Replacements in a minibinder against a DUF2795 domain-containing protein

The target was a DUF2795 domain-containing protein from Streptosporangiales.

Target sequence, which may be one domain of the protein: MAQASFIEVQKFLSGVDYPASKEQLVQHAKSKGADKQAMEALEALPDQEYDGPNKVSQAVAKSS

Starting sequence of the 81-residue binder: PSPADTFAAIFDRFARRLEALDSDRAMKRAWDDFPDNMLDAYDDFKARGMTEGLDSMFTATFLGGHDYYTAVVRRKRAANQ

Structure prediction before any mutation:
């Protein structure tokens, strides 16, 4: 139904080092065993530098 | 206790732990633990059906935690100059 929410994505970003690129977020989530919905949400994010979870939250909200 | 009270308590413990630390490494470890504590509480409330406003309370507290973390790190770095 809906794309994964920020909270659902954040479950797989625990321990990530900021600042991070989109690719680094995707690889970190993959290593944490992210499910298909979370991976699709991350891959749909703008290709930009993320300086913290606030920017990720904003980007996830825009992608929904 | 309500989700709001629980998230506030988790934030308070995190903030107190963070203020007691002096190295970037120790403070990063404290920050890394904070999301896990928040998610454990979130999952518990969700499993108990206590979902009204839960996502927004979690998100506000979580993002506030990161803002606080970065402010404390900056302040302590300035104090060491």
């Amino acid at each position: 139904m809906a794309q994964a929410s920020f909270i659902e994505v954040q479950k797989f970003l625990s321990g990530v080092d900021y600042p991070a690129s989109k690719e680094q977020l995707v690889q970190h989530a993959k290593s944490k065993g992210a499910d298909k919905q979370a991976m699709e949400a991350l891959e749909a994010l703008p290709d930009q530098e993320y300086d913290g979870p606030n920017k990720v939250s904003q980007a996830v909200a825009k992608s929904s | 206790p309500s989700p709001a009270d629980t998230f506030a308590a988790i934030f308070d413990r995190f903030a107190r732990r963070l203020e007691a630390l002096d190295s970037d490494r120790a403070m990063k470890r404290a920050w890394d633990d904070f999301p896990d504590n928040m998610l454990d509480a979130y999952d518990d409330f969700k499993a108990r059906g206590m979902t009204e406003g839960l996502d927004s309370m979690f998100t506000a507290t979580f993002l506030g935690g990161h803002d606080y973390y970065t402010a404390v790190v900056r302040r302590k770095r300035a104090a060491n100059q």

The structures and binding effects described here were all predicted by computation, and none was measured in an experiment.

The first trial made the replacement His66Trp in helix 3 of the binder, where the histidine had rested against target Pro53. The result was a predicted gain, and the variant became the parent sequence, the design on which further replacements were made. The tryptophan kept the proline contact and also reached target Tyr18 and Gly52. Its larger ring system probably covered more of this patch, where the lack of a side chain on glycine lets a flat ring approach the backbone.

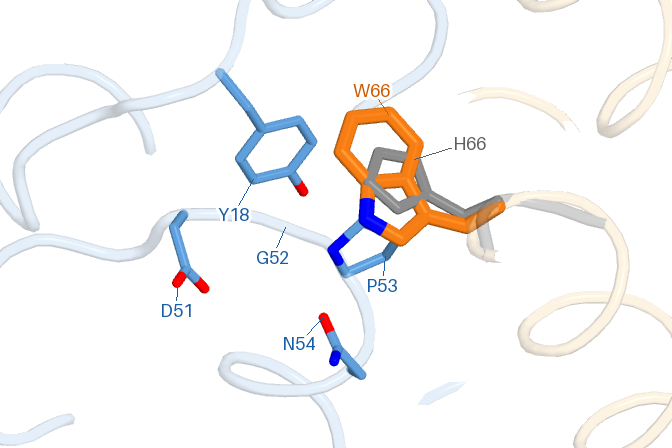
His66Trp, with the old side chain in gray, the new one in orange, and target Tyr18, Asp51, Gly52, Pro53 and Asn54 in blue. The close-ups each come from a single predicted structure, whose polar contacts are dashed; some don't hold up in repeat predictions, and the text doesn't count them.

Phe62Trp enlarged a ring one turn earlier in the same helix, which had lain against target Phe6, Gln10 and Pro53. Predicted affinity was much lower, and the phenylalanine was kept. The tryptophan still met Phe6 and Gln10, but both it and binder Leu63 lost contact with Pro53. The extra bulk seemed to disturb a site that phenylalanine already filled.

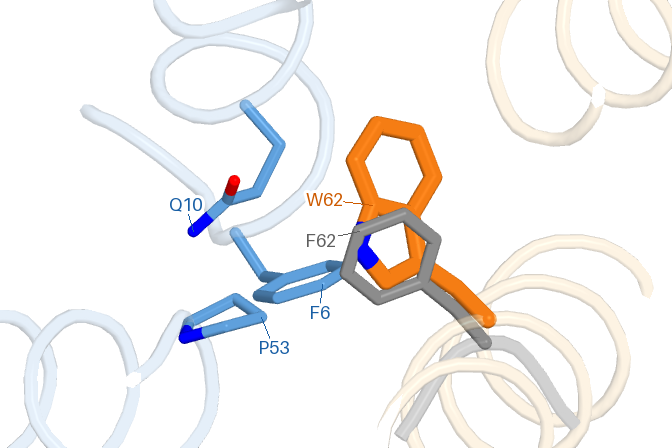
Phe62Trp beside target Phe6, Gln10 and Pro53.

The third trial, Phe58Ile, exchanged a helix 3 ring in contact with target Ile7 for a branched aliphatic side chain. It was expected to hurt and was not carried forward. The isoleucine still touched Ile7, while binder Asp55 lost that contact, binder Leu39 gained it, and binder Thr59 met target Phe6. These shifts suggested that the interface settled differently, and less favorably, around the smaller residue.

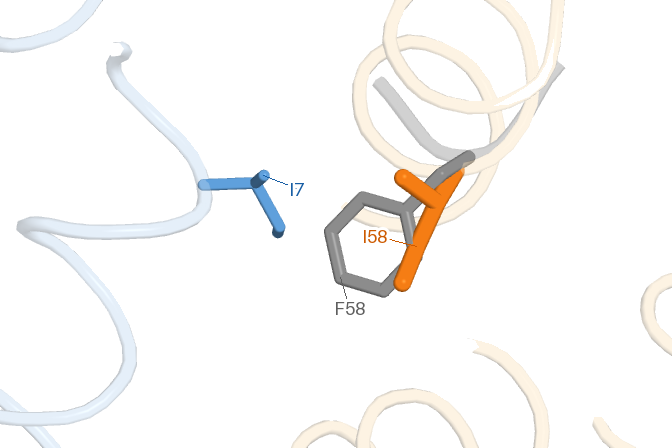
Phe58Ile with target Ile7.

In helix 2 of the binder, Leu39Trp replaced a leucine that leaned on target Lys11. The variant was predicted to bind more weakly, so the parent sequence stood. The tryptophan reached target Ile7 and Gln10 as well as Lys11, and binder Thr59 picked up target Phe6. The added contacts did not explain the loss, though fitting so large a ring may have carried a cost.

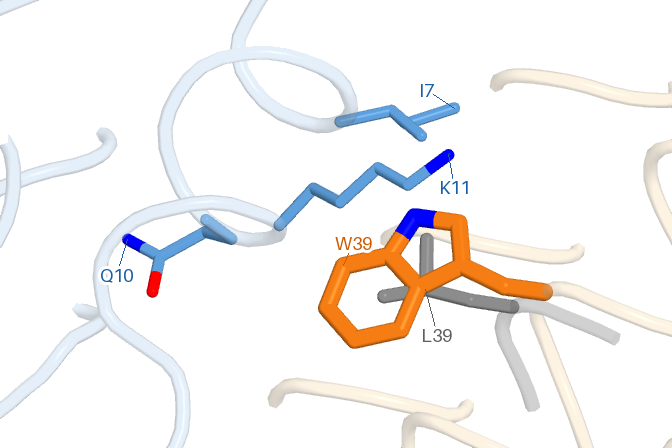
Leu39Trp alongside target Ile7, Gln10 and Lys11.

Trp31Thr put a small polar residue in place of a helix 2 tryptophan that only grazed target Pro53. This was predicted to be severely damaging and was dropped. The variant could not be placed on the target with confidence, which left no new contacts to interpret. Since the tryptophan had so little direct contact, it may have mattered by supporting the binder's own helices or neighboring interface side chains.

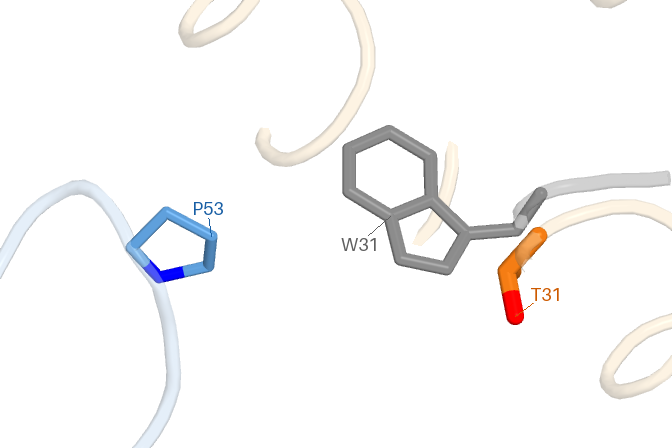
Trp31Thr shown with target Pro53.

The sixth trial was Pro35Ile, at a helix 2 position in marginal contact with target Gln10. It gave a predicted loss, and the proline stayed. The isoleucine merely brushed target Ser14. A likely reading was that a hydrophobic side chain had little to offer the polar groups on this part of the target.

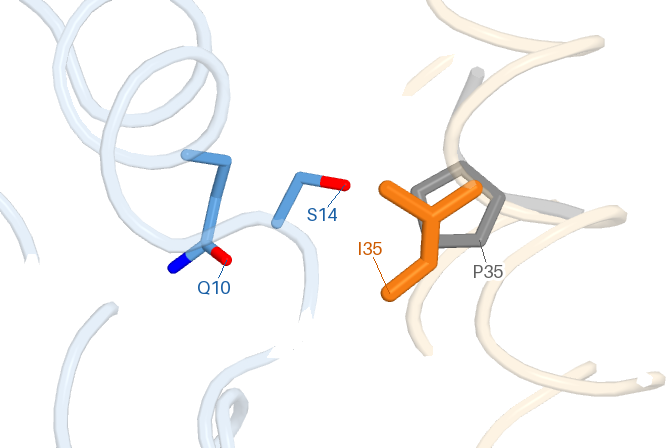
Pro35Ile near target Gln10 and Ser14.

Trp66Met substituted a flexible side chain for the binder ring that covered target Tyr18, Gly52 and Pro53. A large predicted loss followed, and the tryptophan was retained. No reliable bound arrangement emerged for the variant. Taken with the earlier comparison against histidine, this suggested that the patch favored a broad, rigid aromatic face and that hydrophobicity alone was not enough.

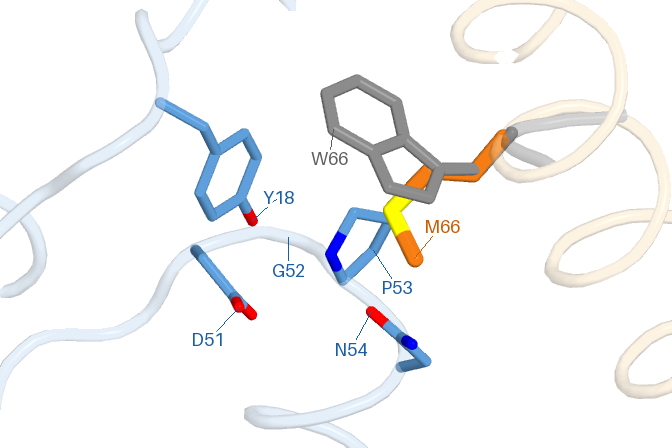
Trp66Met, laid onto the pose of the parent sequence, with target Tyr18, Asp51, Gly52, Pro53 and Asn54.

With Phe62Asn, a short amide took the place of the binder ring seated among target Phe6, Gln10 and Pro53. The variant was predicted to bind far more weakly and was set aside. Its position on the target was too uncertain to assign contacts. Asparagine probably supplied too little nonpolar surface, and since tryptophan had also fared poorly, the site appeared to select for size as well as chemistry.

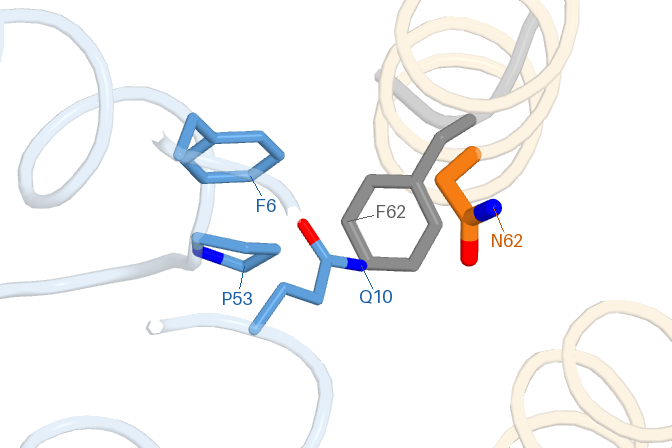
Phe62Asn with target Phe6, Gln10 and Pro53.

The ninth trial, Lys28Tyr, changed a helix 2 lysine that lay against target Asp17, formed a salt bridge with it and hydrogen-bonded to the backbone of target Gly15. The replacement was expected to hurt greatly, and the lysine remained. Tyrosine preserved the backbone bond but lost both interactions with Asp17, while binder Thr59 gained contact with target Phe6. The missing charge pair was the most likely cause.

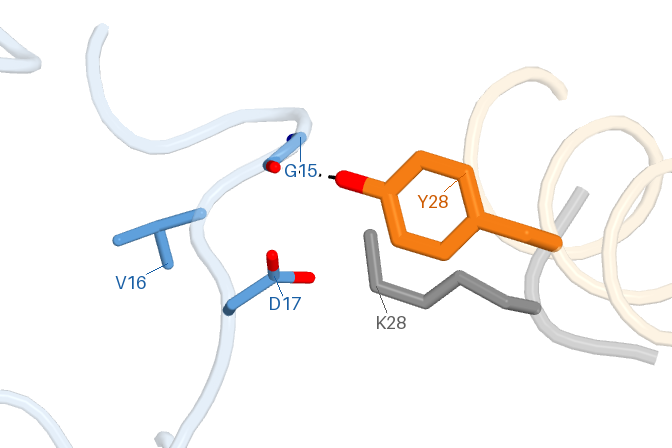
Lys28Tyr next to target Gly15, Val16 and Asp17.

Asp67Thr removed a negative charge from helix 3, at a residue in faint contact with target Asn54. It was predicted to be tolerated, with no clear benefit, and the parent sequence was left as it was. Threonine touched Asn54 just as lightly, which suggested that neither side chain contributed much in this design.

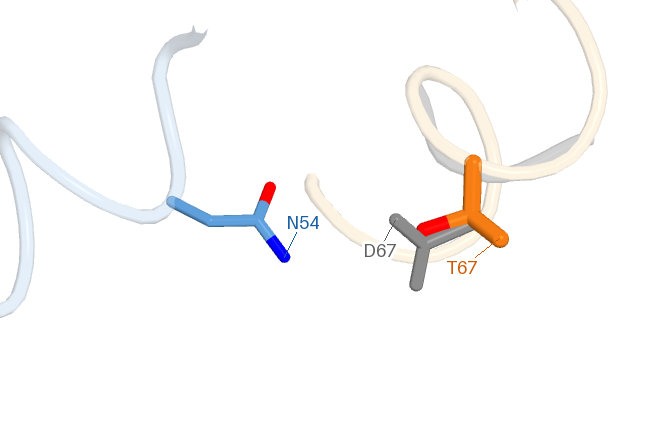
Asp67Thr beside target Asn54.

Asp36Glu lengthened an acidic helix 2 side chain that had been hydrogen-bonded to target Ser14. Predicted affinity was about the same, and the aspartate was kept. The glutamate gave up the bond and only skimmed the serine. That bond was probably worth little, as is common where water can satisfy the same groups.

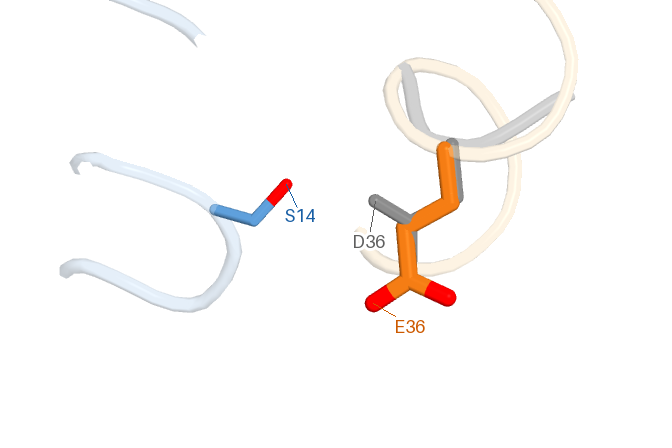
Asp36Glu with target Ser14.

The twelfth trial introduced Asp32His in helix 2, where the aspartate sat just within reach of target Ser14 and Gly15. Predicted binding was essentially unchanged, and the replacement was not adopted. The histidine settled against Gly15 and formed a hydrogen bond to target Asp17. The contacts did not reveal why this closer engagement brought no advantage.

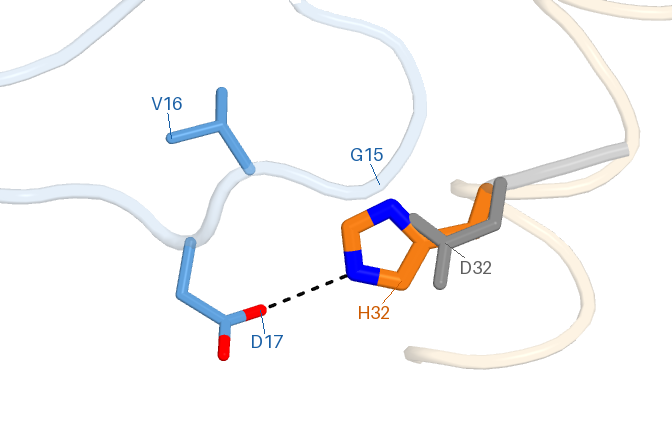
Asp32His near target Gly15, Val16 and Asp17.

Pro35Lys placed a long, positively charged side chain at the binder position where proline lightly touched target Gln10. It was predicted to be highly damaging and was discarded. The lysine hydrogen-bonded to the backbone of target Leu13, and binder Leu39 gained contact with Gln10, neither of which accounted for the loss. One possibility was that a single hydrogen bond could not repay the partial burial of a positive charge.

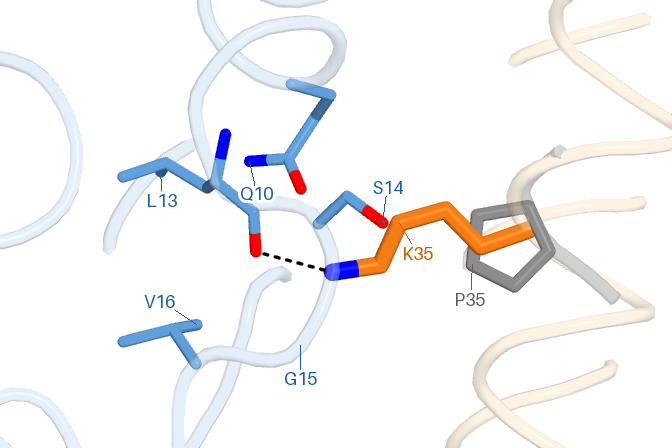
Pro35Lys among target Gln10, Leu13, Ser14, Gly15 and Val16.

Pro35Glu put a negative charge in place of the same proline, at the edge of target Gln10. This variant was predicted to bind more tightly and became the parent sequence. The glutamate lay against target Ser14 and hydrogen-bonded to Gln10 and the backbone of target Gly15. Elsewhere, binder Tyr42 gained contact with target Lys11, and binder Asp36 lost its bond to Ser14. Because isoleucine and lysine had also removed the proline, the benefit probably came from the carboxylate, which can accept hydrogen bonds as neither of those side chains can.

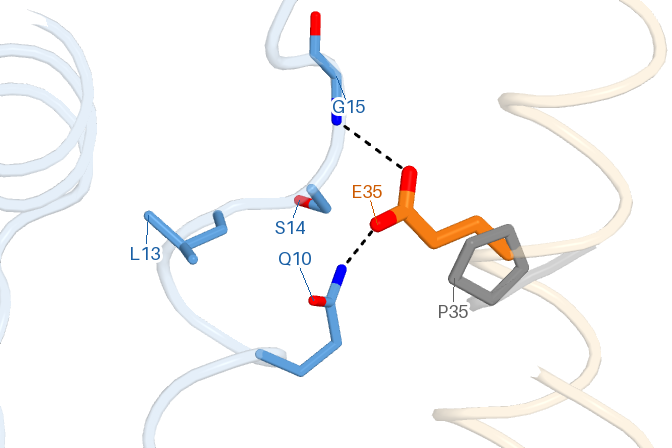
Pro35Glu among target Gln10, Leu13, Ser14 and Gly15.

The fifteenth trial repeated Phe58Ile, now with Glu35 in the binder and the phenylalanine still resting on target Ile7. The predicted loss was large this time, and the parent sequence was retained. Isoleucine again held the Ile7 contact, binder Leu39 and Thr59 again met target Ile7 and Phe6 respectively, and binder Lys46 formed a salt bridge with target Glu8. These additions apparently could not make up for the ring, although the contacts left the greater penalty unexplained.

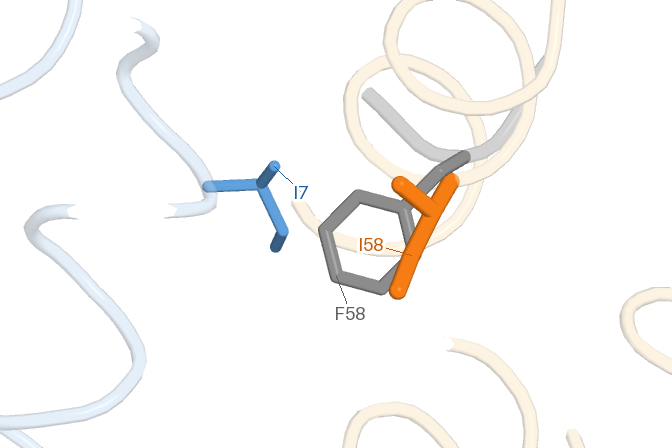
Phe58Ile shown beside target Ile7.

Leu63Glu brought a charge to a helix 3 position where leucine nestled against target Phe6, Pro53 and Asn54. Predicted affinity was lower, so the leucine stayed. The glutamate remained against Asn54, with a backbone hydrogen bond to it, and also bonded to target Ser57, but it no longer touched Phe6 or Pro53. Binder Trp66 gained contact with Asn54, while binder Tyr42 parted from target Lys11. The new polar bonds were probably a poor exchange for the lost nonpolar packing.

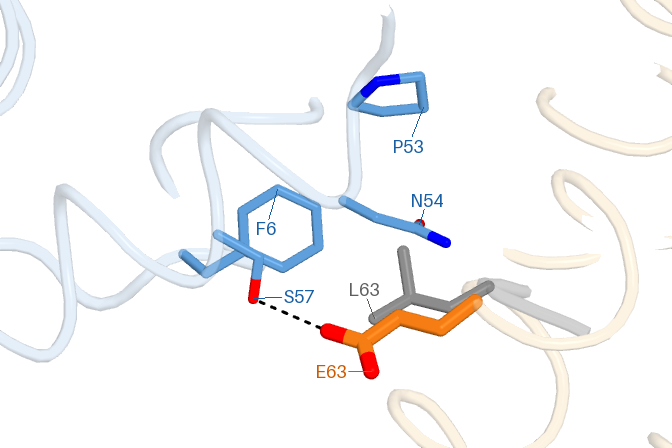
Leu63Glu with target Phe6, Pro53, Asn54 and Ser57.

Phe58Glu swapped the binder ring on target Ile7 for an acidic side chain. It was expected to hurt substantially and was not kept. The glutamate maintained contact with Ile7 and hydrogen-bonded to target Gln10, which binder Leu39 now touched too. Holding a carboxylate against a hydrophobic residue was likely costly, and the isoleucine trials suggested that the ring's size and shape were missed as well.

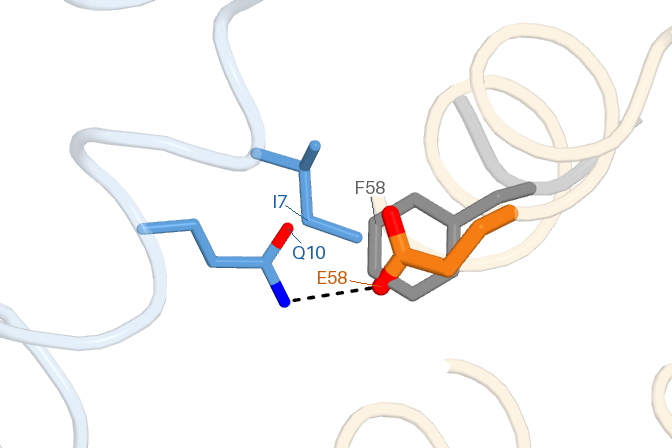
Phe58Glu alongside target Ile7 and Gln10.

Asp32Asn replaced a helix 2 aspartate, in only glancing contact with target Gly15, with its neutral amide. The replacement was predicted to be advantageous and was carried forward. Asparagine touched Gly15 no more closely, but binder Asp36 regained its hydrogen bond to target Ser14, and binder Lys28 kept its salt bridge to target Asp17 while no longer lying against it. Removing the charge may have eased repulsion among the nearby acids, binder Glu35 and Asp36 and target Asp17. Histidine had made no clear difference here, but it was bulkier and had been tried before Glu35 was present.

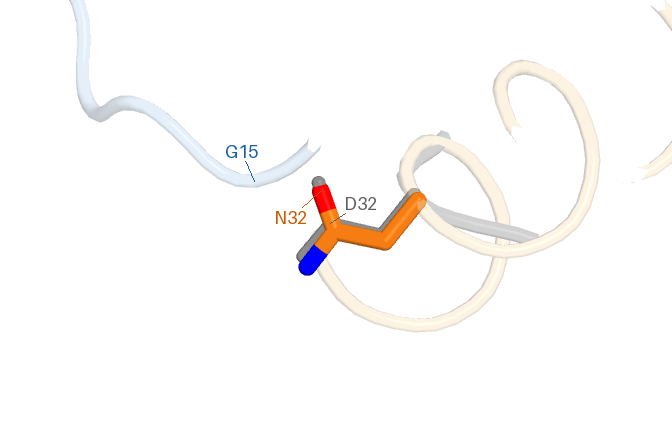
Asp32Asn with target Gly15.

The best design overall combined His66Trp, Pro35Glu and Asp32Asn. It was predicted to bind much more tightly than the starting design, and its interface was modelled with confidence.

Final sequence: PSPADTFAAIFDRFARRLEALDSDRAMKRAWNDFEDNMLDAYDDFKARGMTEGLDSMFTATFLGGWDYYTAVVRRKRAANQ

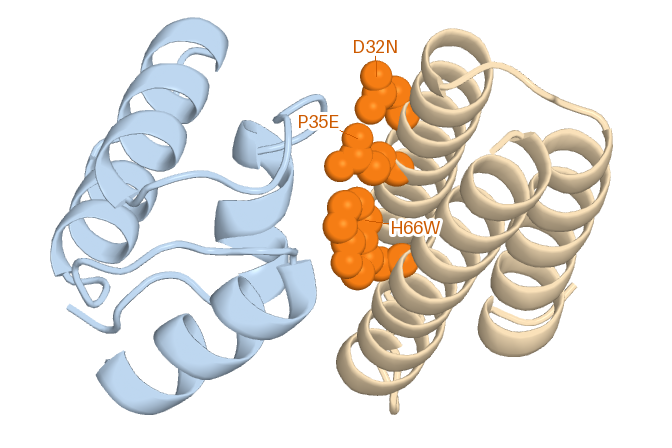
The final complex, with the target in pale blue, the binder in pale orange, and the side chains from Asp32Asn, Pro35Glu and His66Trp as orange spheres.

The predictions favored a binder with closely fitted nonpolar side chains on helix 3. These were Phe58 on target Ile7, Phe62 among target Phe6, Gln10 and Pro53, Leu63 against target Phe6, Pro53 and Asn54, and the broad ring of Trp66 over target Tyr18, Gly52 and Pro53. On helix 2, they favored a positive charge at binder position 28 to pair with target Asp17, a glutamate at 35 to hydrogen-bond with target Gln10 and the Gly15 backbone, and a neutral amide at 32. Binder Trp31 was worth keeping despite its scant contact, as was binder Leu39 against target Lys11, while binder positions 36 and 67 each tolerated the one alternative tried.

The changes to avoid in the binder, by these predictions, were acids at 58 or 63, nonaromatic residues at 31, 58, 62 or 66, tryptophan at 39 or 62, isoleucine or lysine at 35, and loss of the charge at 28. Added contacts alone were a poor guide, since several variants gained them and still had lower predicted affinity.